Interviewer: The target is a bacterial recombinase: MCSNRYKVKGEKGFQNKHIDDRVLYQTFINTFNVIIENKDYFMEKWKDGLKNEDVLVRYKSNQFIKIIEKAEAIKKFDVNLFLKLIEKLTVFEGEKIIVSLLDGTEIEVVIE

The starting nanobody, numbered sequentially along its chain, is: EVQLVESGGGLVQAGGSLRLSCVASGITSGLEYMAWYRQPPGNERDWVATIQDNVPIYADSVKGRFTVSRDNAKNTLYLQMNSLEPEDTATYYCWDKPRRIWGQGTLVTVSS

Structure prediction before any mutation:
């Protein structure tokens, strides 16, 4: 499912390793809920993205505004939201996961 | 009763670094939603950084220079401040979002 959307980065580039799906699901839940709990911060960024010279950034910014303005925090993984928002997750083992959104936004999630 | 106590402030030359700490007492459930704010002399209190669960976000003015983190085992929130500039001079406060409480503040003075 969403396991096809992540890569594990090592010293010489990406590695073919499997990460527990529960970690990926919780990473998305936390990322999405940060967006929801800080809507003004992210909406301001995407409103600026509507003026971007790249047509794909403009398109995705508009899509994200529509999704987020009426969304609420989630308690469980939602694959449809994931597919609409997330390009990929890049795992730096023992340190962090970088969540890359389809508009180019990157959100850092610290591994505890 | 929950209390927040900041420390680590002081006088530092431009380009220097400081690490602020905020120790939370009386909390039994962890530090899920914490933030740093700062109040420059004679000005309003400005948002600096938030860490929500394991996801940090930053004001544009400090992004790349400051790092927020926490240690839930010690109930402590940190702010690592690098490449300090005179405009970073302020009293820094930690804030616990769920309980809506502020610390007493710690003064940071950055000299040119």
């Amino acid at each position: 499912m969403c396991s096809n959307r992540y890569k594990v980065k090592g010293e010489k580039g990406f590695q073919n390793k499997h990460i527990d799906d529960r970690v990926l699901y919780q990473t998305f839940i936390n990322t999405f809920n940060v967006i929801i709990e800080n809507k003004d911060y992210f909406m301001e960024k995407w409103k600026d993205g509507l003026k971007n010279e790249d047509v794909l950034v403009r398109y995705k910014s508009n899509q994200f505004i529509k999704i987020i303005e009426k969304a609420e925090a989630i308690k469980k993984f939602d694959v449809n939201l994931f597919l609409k928002l997330i390009e990929k997750l890049t795992v730096f083992e023992g340190e962090k996961i970088i969540v890359s959104l389809l508009d180019g936004t990157e959100i850092e999630v610290v591994i505890e | 009763e929950v209390q927040l106590v900041e420390s680590g402030g002081g006088l530092v030359q431009a380009g220097g670094s400081l690490r602020l700490s905020c120790v939370a007492s009386g909390i039994t459930s962890g530090l899920e939603y914490m933030a740093w704010y700062r109040q420059p002399p004679g000005n309003e209190r400005d948002w600096v950084a938030t860490i929500q669960d394991n996801v940090p976000i930053y004001a544009d003015s400090v992004k790349g220079r400051f790092t927020v983190s926490r240690d839930n085992a010690k109930n402590t929130l940190y702010l690592q401040m690098n490449s300090l500039e005179p405009e970073d001079t302020a009293t820094y406060y930690c804030w616990d979002k769920p309980r809506r409480i502020w610390g007493q503040g710690t003064l940071v003075t950055v000299s040119s």

All structures and binding effects here are computed, not measured.

What does the first trial, P56H in the binder's CDR2, do?

Designer: Predicted binding is about the same, so the starting design stays. Histidine lies against target E108 and V110, as proline does, and adds a backbone hydrogen bond with E108. Elsewhere, binder Y58 loses its backbone bond to target Y41, so gains and losses may cancel.

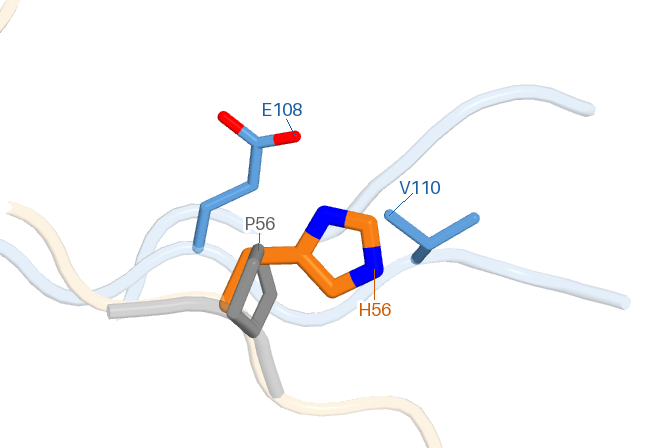
P56H beside target E108 and V110, with the old side chain in gray, the new one in orange and target residues in blue. Throughout, dashed lines are the polar contacts of just the one model drawn; the text counts only contacts that most of the models share.

Interviewer: What about N54L, in the same loop?

Designer: It is predicted to bind far worse. Asparagine hydrogen-bonds to target N30 and the V110 backbone, and rests against V110 and E112. Leucine's side chain cannot form hydrogen bonds, which may matter, but the variant has no reliable placement from which to read contacts.

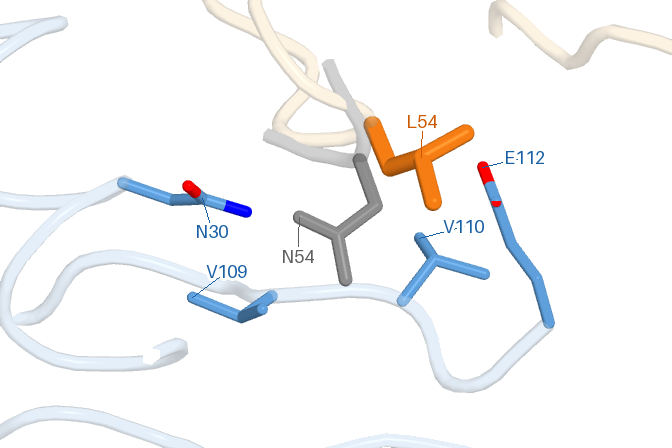
N54L laid onto the earlier design's pose, with target N30, V109, V110 and E112.

Interviewer: And the smaller valine, N54V?

Designer: This too is predicted to bind far worse, so N54 stays. Its position on the target is again uncertain, and I can only infer that the polar amide is missed.

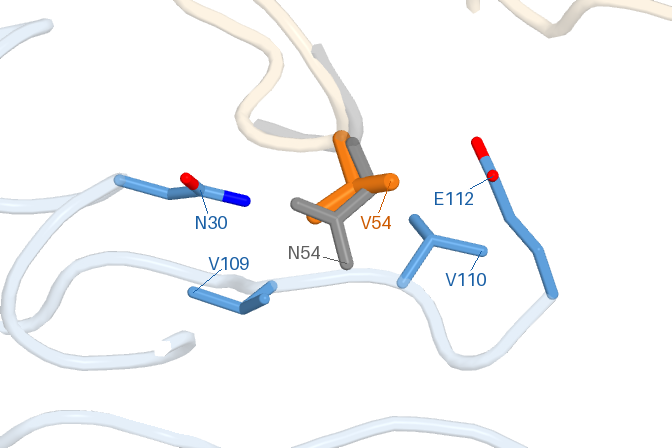
N54V superimposed on the earlier design's pose, with target N30, V109, V110 and E112.

Interviewer: How does P56I fare?

Designer: It is predicted to bind better and becomes the best design so far. Isoleucine keeps the contacts with target E108 and V110 and gains a backbone hydrogen bond with E108, having the NH that proline lacks. Histidine makes that bond without benefit, so shape probably matters too: a beta-branched residue favors the extended backbone needed to pair with a target strand.

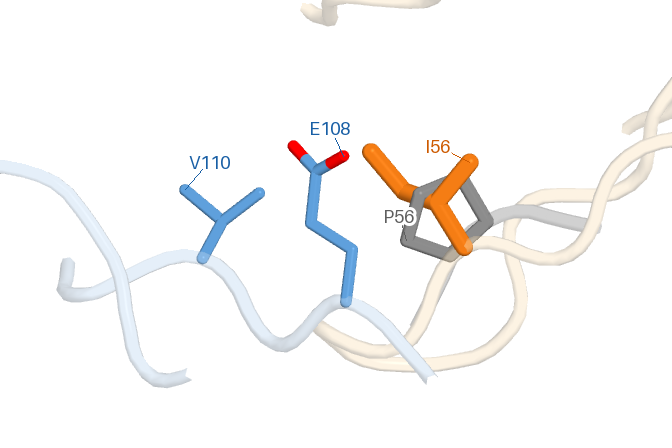
P56I with target E108 and V110.

Interviewer: With I56 in place, what does N54E do?

Designer: Predicted binding gets worse. Glutamate retains the bond between the binder's backbone and that of target V110, but loses the side-chain bonds to N30 and V110. It also brings a negative charge near target E112, which probably repels it.

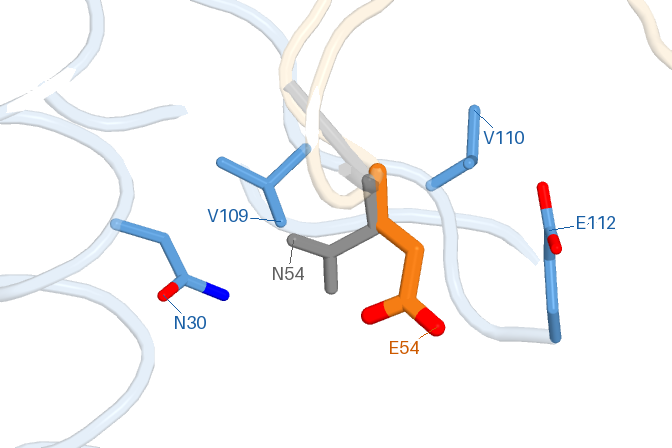
N54E with target N30, V109, V110 and E112.

Interviewer: What happens with I57A, further along CDR2?

Designer: The variant is predicted to bind better, and A57 is carried forward. Isoleucine presses against V34, N38 and F42 on the target's helical surface, whereas alanine only grazes V34 and I107. Binder framework residue W47 now contacts target N38 and F42 and hydrogen-bonds to N38, suggesting that the smaller side chain makes room for it. The gain comes despite a lost salt bridge between binder R70 and target E112.

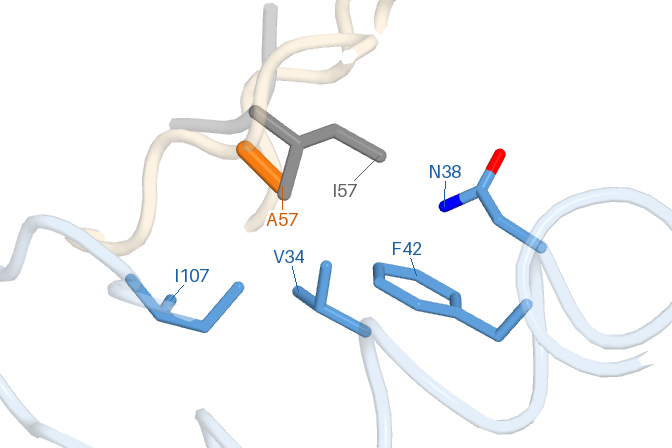
I57A with target V34, N38, F42 and I107.

Interviewer: How does N54L behave on this background?

Designer: It is predicted to bind far worse than the best design so far. Leucine preserves the backbone pairing with target V110 and touches E112, but the side-chain bonds to N30 and V110 disappear. That supports the idea that this site needs asparagine's polar group.

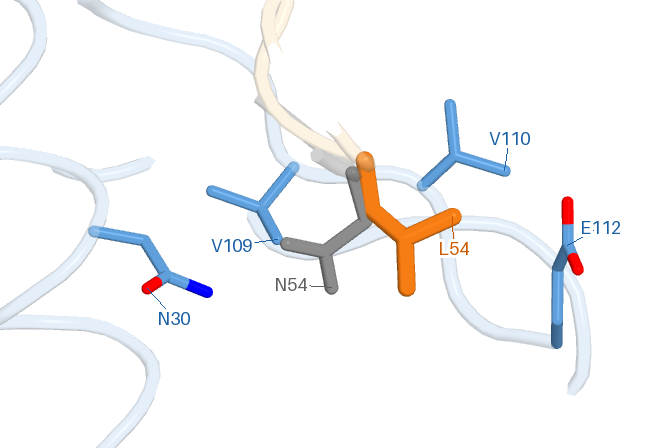
N54L with target N30, V109, V110 and E112.

Interviewer: And Y58F, which removes a hydroxyl in CDR2?

Designer: Predicted binding is essentially unchanged, and tyrosine stays. It only brushes target E108, and phenylalanine makes no lasting contact, so the hydroxyl seems to contribute little.

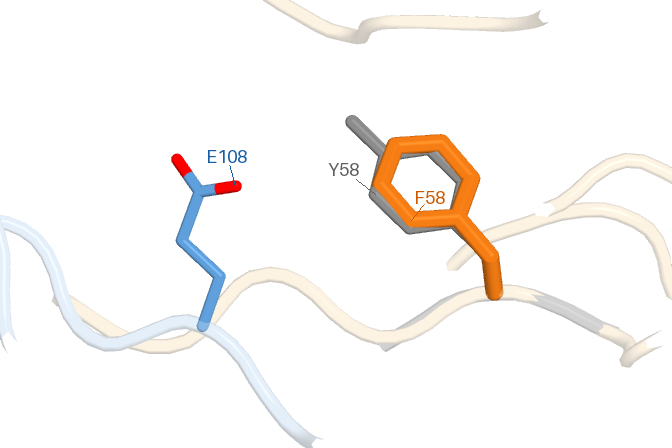
Y58F with target E108.

Interviewer: What does Q52W do in CDR2?

Designer: It is predicted to bind far better, and joins I56 and A57 in the best design so far. By this stage glutamine contacts only target V34, while tryptophan spreads across N30, N33, V34 and E37. Its broad ring plausibly covers helix surface that glutamine leaves exposed. Neighboring binder residues engage too: T50 meets target V34, and D53 touches and hydrogen-bonds to target N30.

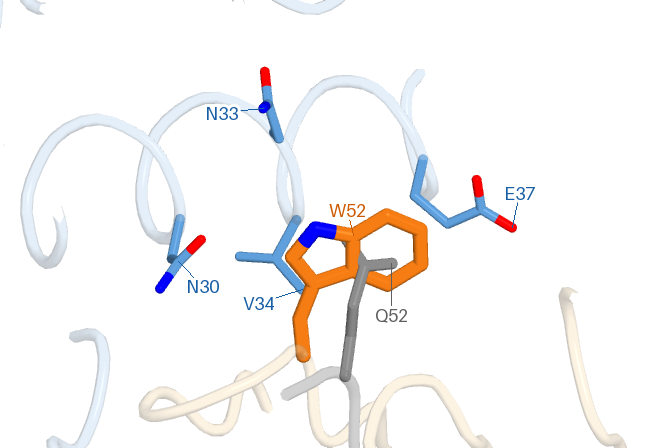
Q52W with target N30, N33, V34 and E37.

Interviewer: What about exchanging isomers with I56L?

Designer: Leucine is predicted to bind worse, so isoleucine remains. Both make the backbone bond to target E108 and contact E108 and V110, so the local contacts don't explain it. Binder T50 and V55 lose target V34, and binder W52 loses target N33, hinting that beta-branching at 56 helps position the loop.

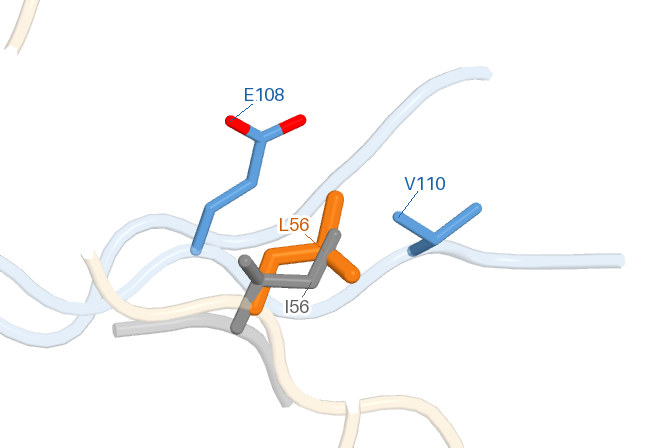
I56L with target E108 and V110.

Interviewer: How does an aromatic substitution, N54F, turn out?

Designer: The prediction is far worse binding. In the best design so far, asparagine hydrogen-bonds to target T27 and N30. Phenylalanine trades those bonds for contact with target Q26, T27 and V109, keeping the backbone pairing with V110. Binder W47 and T50 also lose their bonds to target N38. The added packing apparently cannot replace the polar contacts.

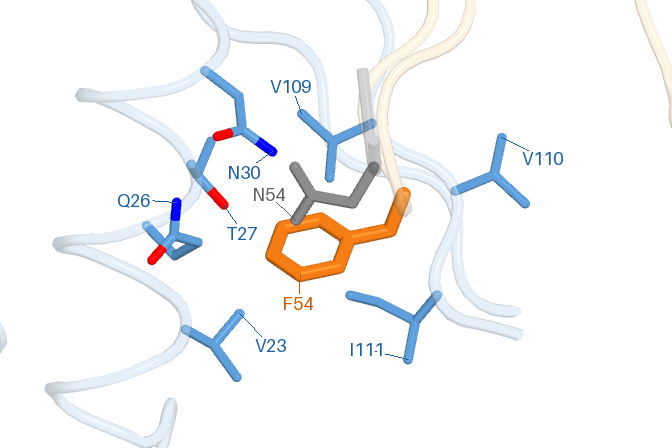
N54F with target residues including Q26, T27, N30, V109 and V110.

Interviewer: Over in CDR3, what is the effect of K97Y?

Designer: That variant is predicted to bind far worse. Lysine lies against target E37 and forms a salt bridge with it. Tyrosine still touches E37 and adds a hydrogen bond to target N38, but it is uncharged, so the lost charge pair is the likely cost.

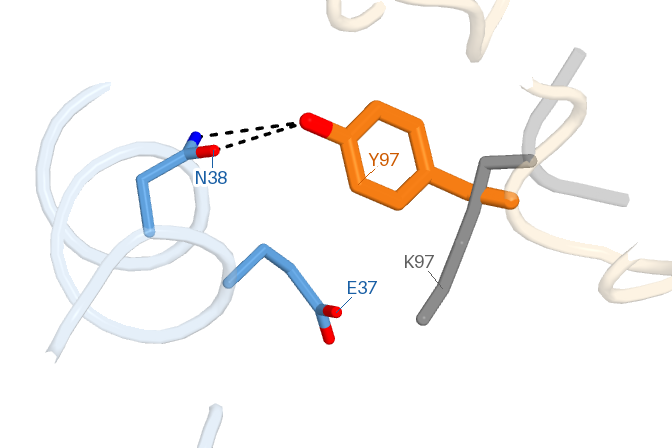
K97Y with target E37 and N38.

Interviewer: And D53N, back in CDR2?

Designer: It is predicted to bind far worse. Aspartate touches and hydrogen-bonds to target N30, while asparagine, though similar in size, holds no stable contact. Binder W52 also loses target N30, and binder N54 loses its bond to target T27, so the disturbance seems to spread along the loop.

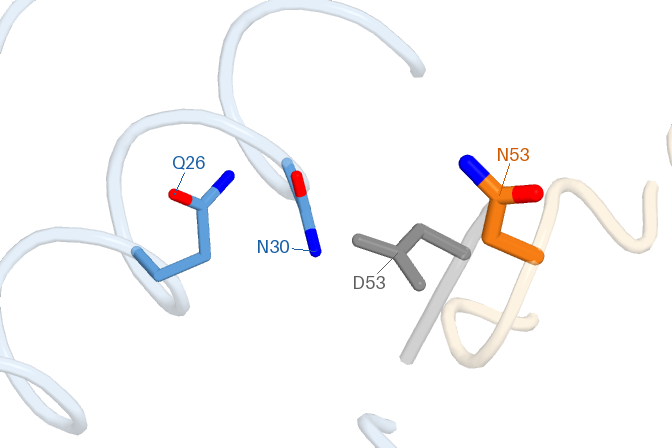
D53N with target Q26 and N30.

Interviewer: What comes of A59T, also in CDR2?

Designer: Predicted binding stays about level, so alanine is kept. Both residues rest on target Y41, and threonine adds a hydrogen bond to it. That bond may merely repay the cost of taking a hydroxyl out of water.

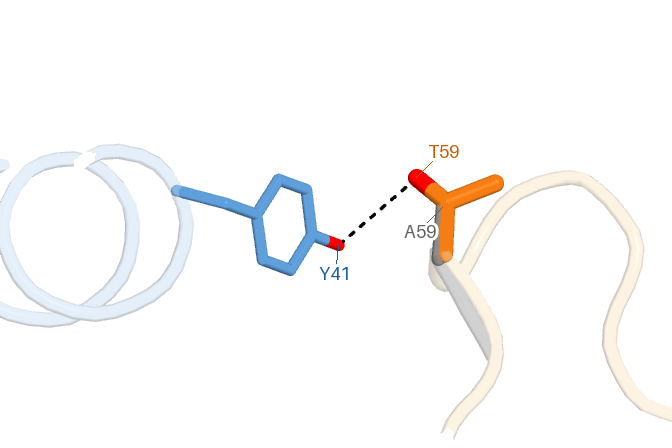
A59T with target Y41.

Interviewer: What about N54Y, a ring with a polar tip?

Designer: Tyrosine is predicted to bind far worse. Like phenylalanine, it contacts target Q26, T27 and V109 and keeps the backbone pairing with V110. It bonds to the T27 backbone, but both it and binder D53 lose their hydrogen bonds to target N30. The ring is probably too bulky to reproduce asparagine's arrangement.

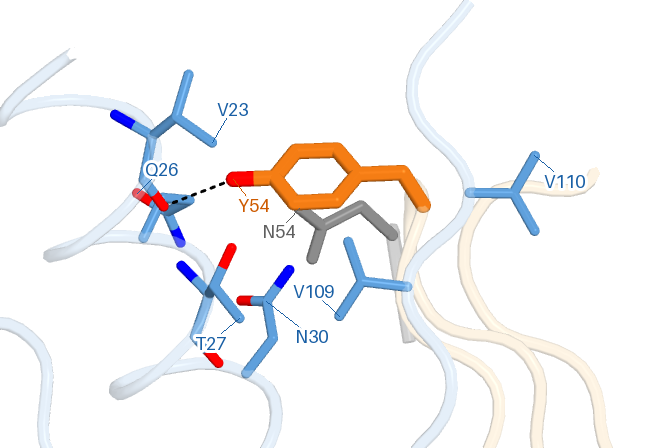
N54Y with target V23, Q26, T27, N30, V109 and V110.

Interviewer: And N54D, which has nearly the same shape as asparagine?

Designer: It too is predicted to bind far worse. Aspartate keeps the bond to target N30 and the pairing with V110, and touches V109, but loses the bond to T27. Binder D53 also loses its bond to target N30. Size and polarity thus seem insufficient, and the site may need a neutral amide that both donates and accepts hydrogen bonds.

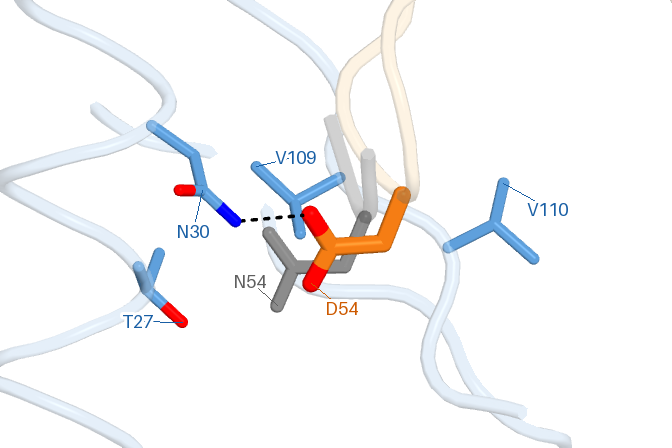
N54D with target T27, N30, V109 and V110.

Interviewer: How does D53F compare with the best design so far?

Designer: It is predicted to bind about equally well, and aspartate stays. Phenylalanine gives up the hydrogen bond to target N30 but still leans on that residue. Taken with D53N, which loses both, this suggests that staying in contact with N30 matters more than charge here.

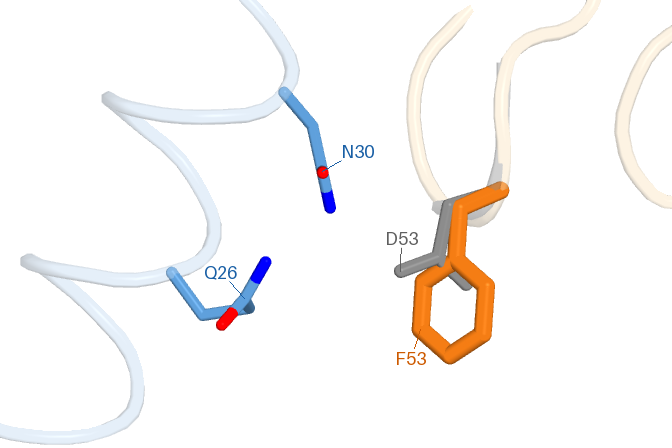
D53F with target Q26 and N30.

Interviewer: What does V55I do in CDR2?

Designer: Predicted binding is far worse, so valine stays. It sits between the target's helix and strand, against N30, V34 and I107. Isoleucine keeps N30 and I107 but exchanges V34 for V109. Binder W47 and D53 lose their bonds to target N38 and N30, respectively, and binder W52 loses target E37. The extra carbon may push the loop out of a snug fit.

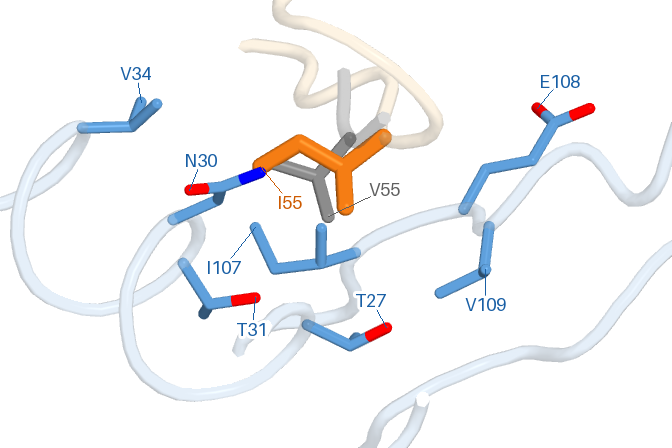
V55I with target residues including N30, V34, I107 and V109.

Interviewer: Which design is best overall?

Designer: The one carrying Q52W, P56I and I57A, which has a confidently modelled interface and is predicted to bind far better than the start: EVQLVESGGGLVQAGGSLRLSCVASGITSGLEYMAWYRQPPGNERDWVATIWDNVIAYADSVKGRFTVSRDNAKNTLYLQMNSLEPEDTATYYCWDKPRRIWGQGTLVTVSS

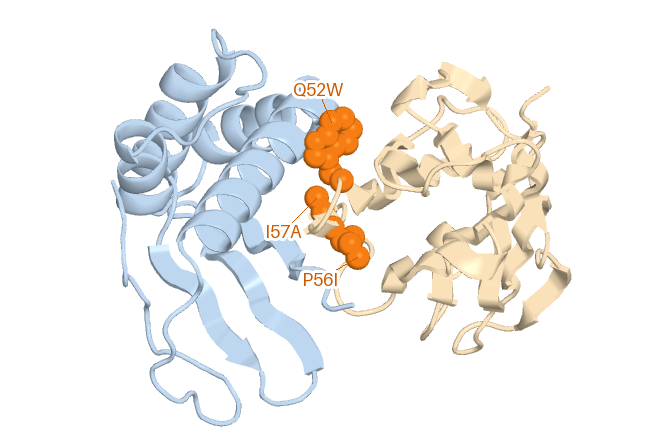
The whole final complex, with the target in pale blue, the binder in pale orange and the Q52W, P56I and I57A side chains as orange spheres.

Interviewer: What does this target want from a binder?

Designer: The predictions favor a CDR2 that spans the target's helix and neighboring strand. On the helix side, they favor a broad aromatic at binder position 52, covering target N30, N33, V34 and E37. Binder position 53 should stay in contact with target N30, as aspartate and phenylalanine do. At 54 they favor asparagine, which bonds to target T27 and N30 while its backbone pairs with V110.

Between helix and strand, valine suits binder position 55. Beta-branched isoleucine suits 56, pairing with target E108, and a small residue at 57 appears to let binder W47 reach target N38 and F42. Around this core, binder K97 forms a salt bridge with target E37. Binder D60, K63 and R70 pair with target K45, E106 and E112, respectively, though no trial isolates those pairs.

The predictions argue against hydrophobic, aromatic or acidic replacements for binder N54, and against asparagine at 53, isoleucine at 55, leucine at 56 or trading the charge at 97 for tyrosine. They favor preserving the fit of the whole loop, since an added hydrogen bond alone, as at binder position 59, need not improve predicted binding.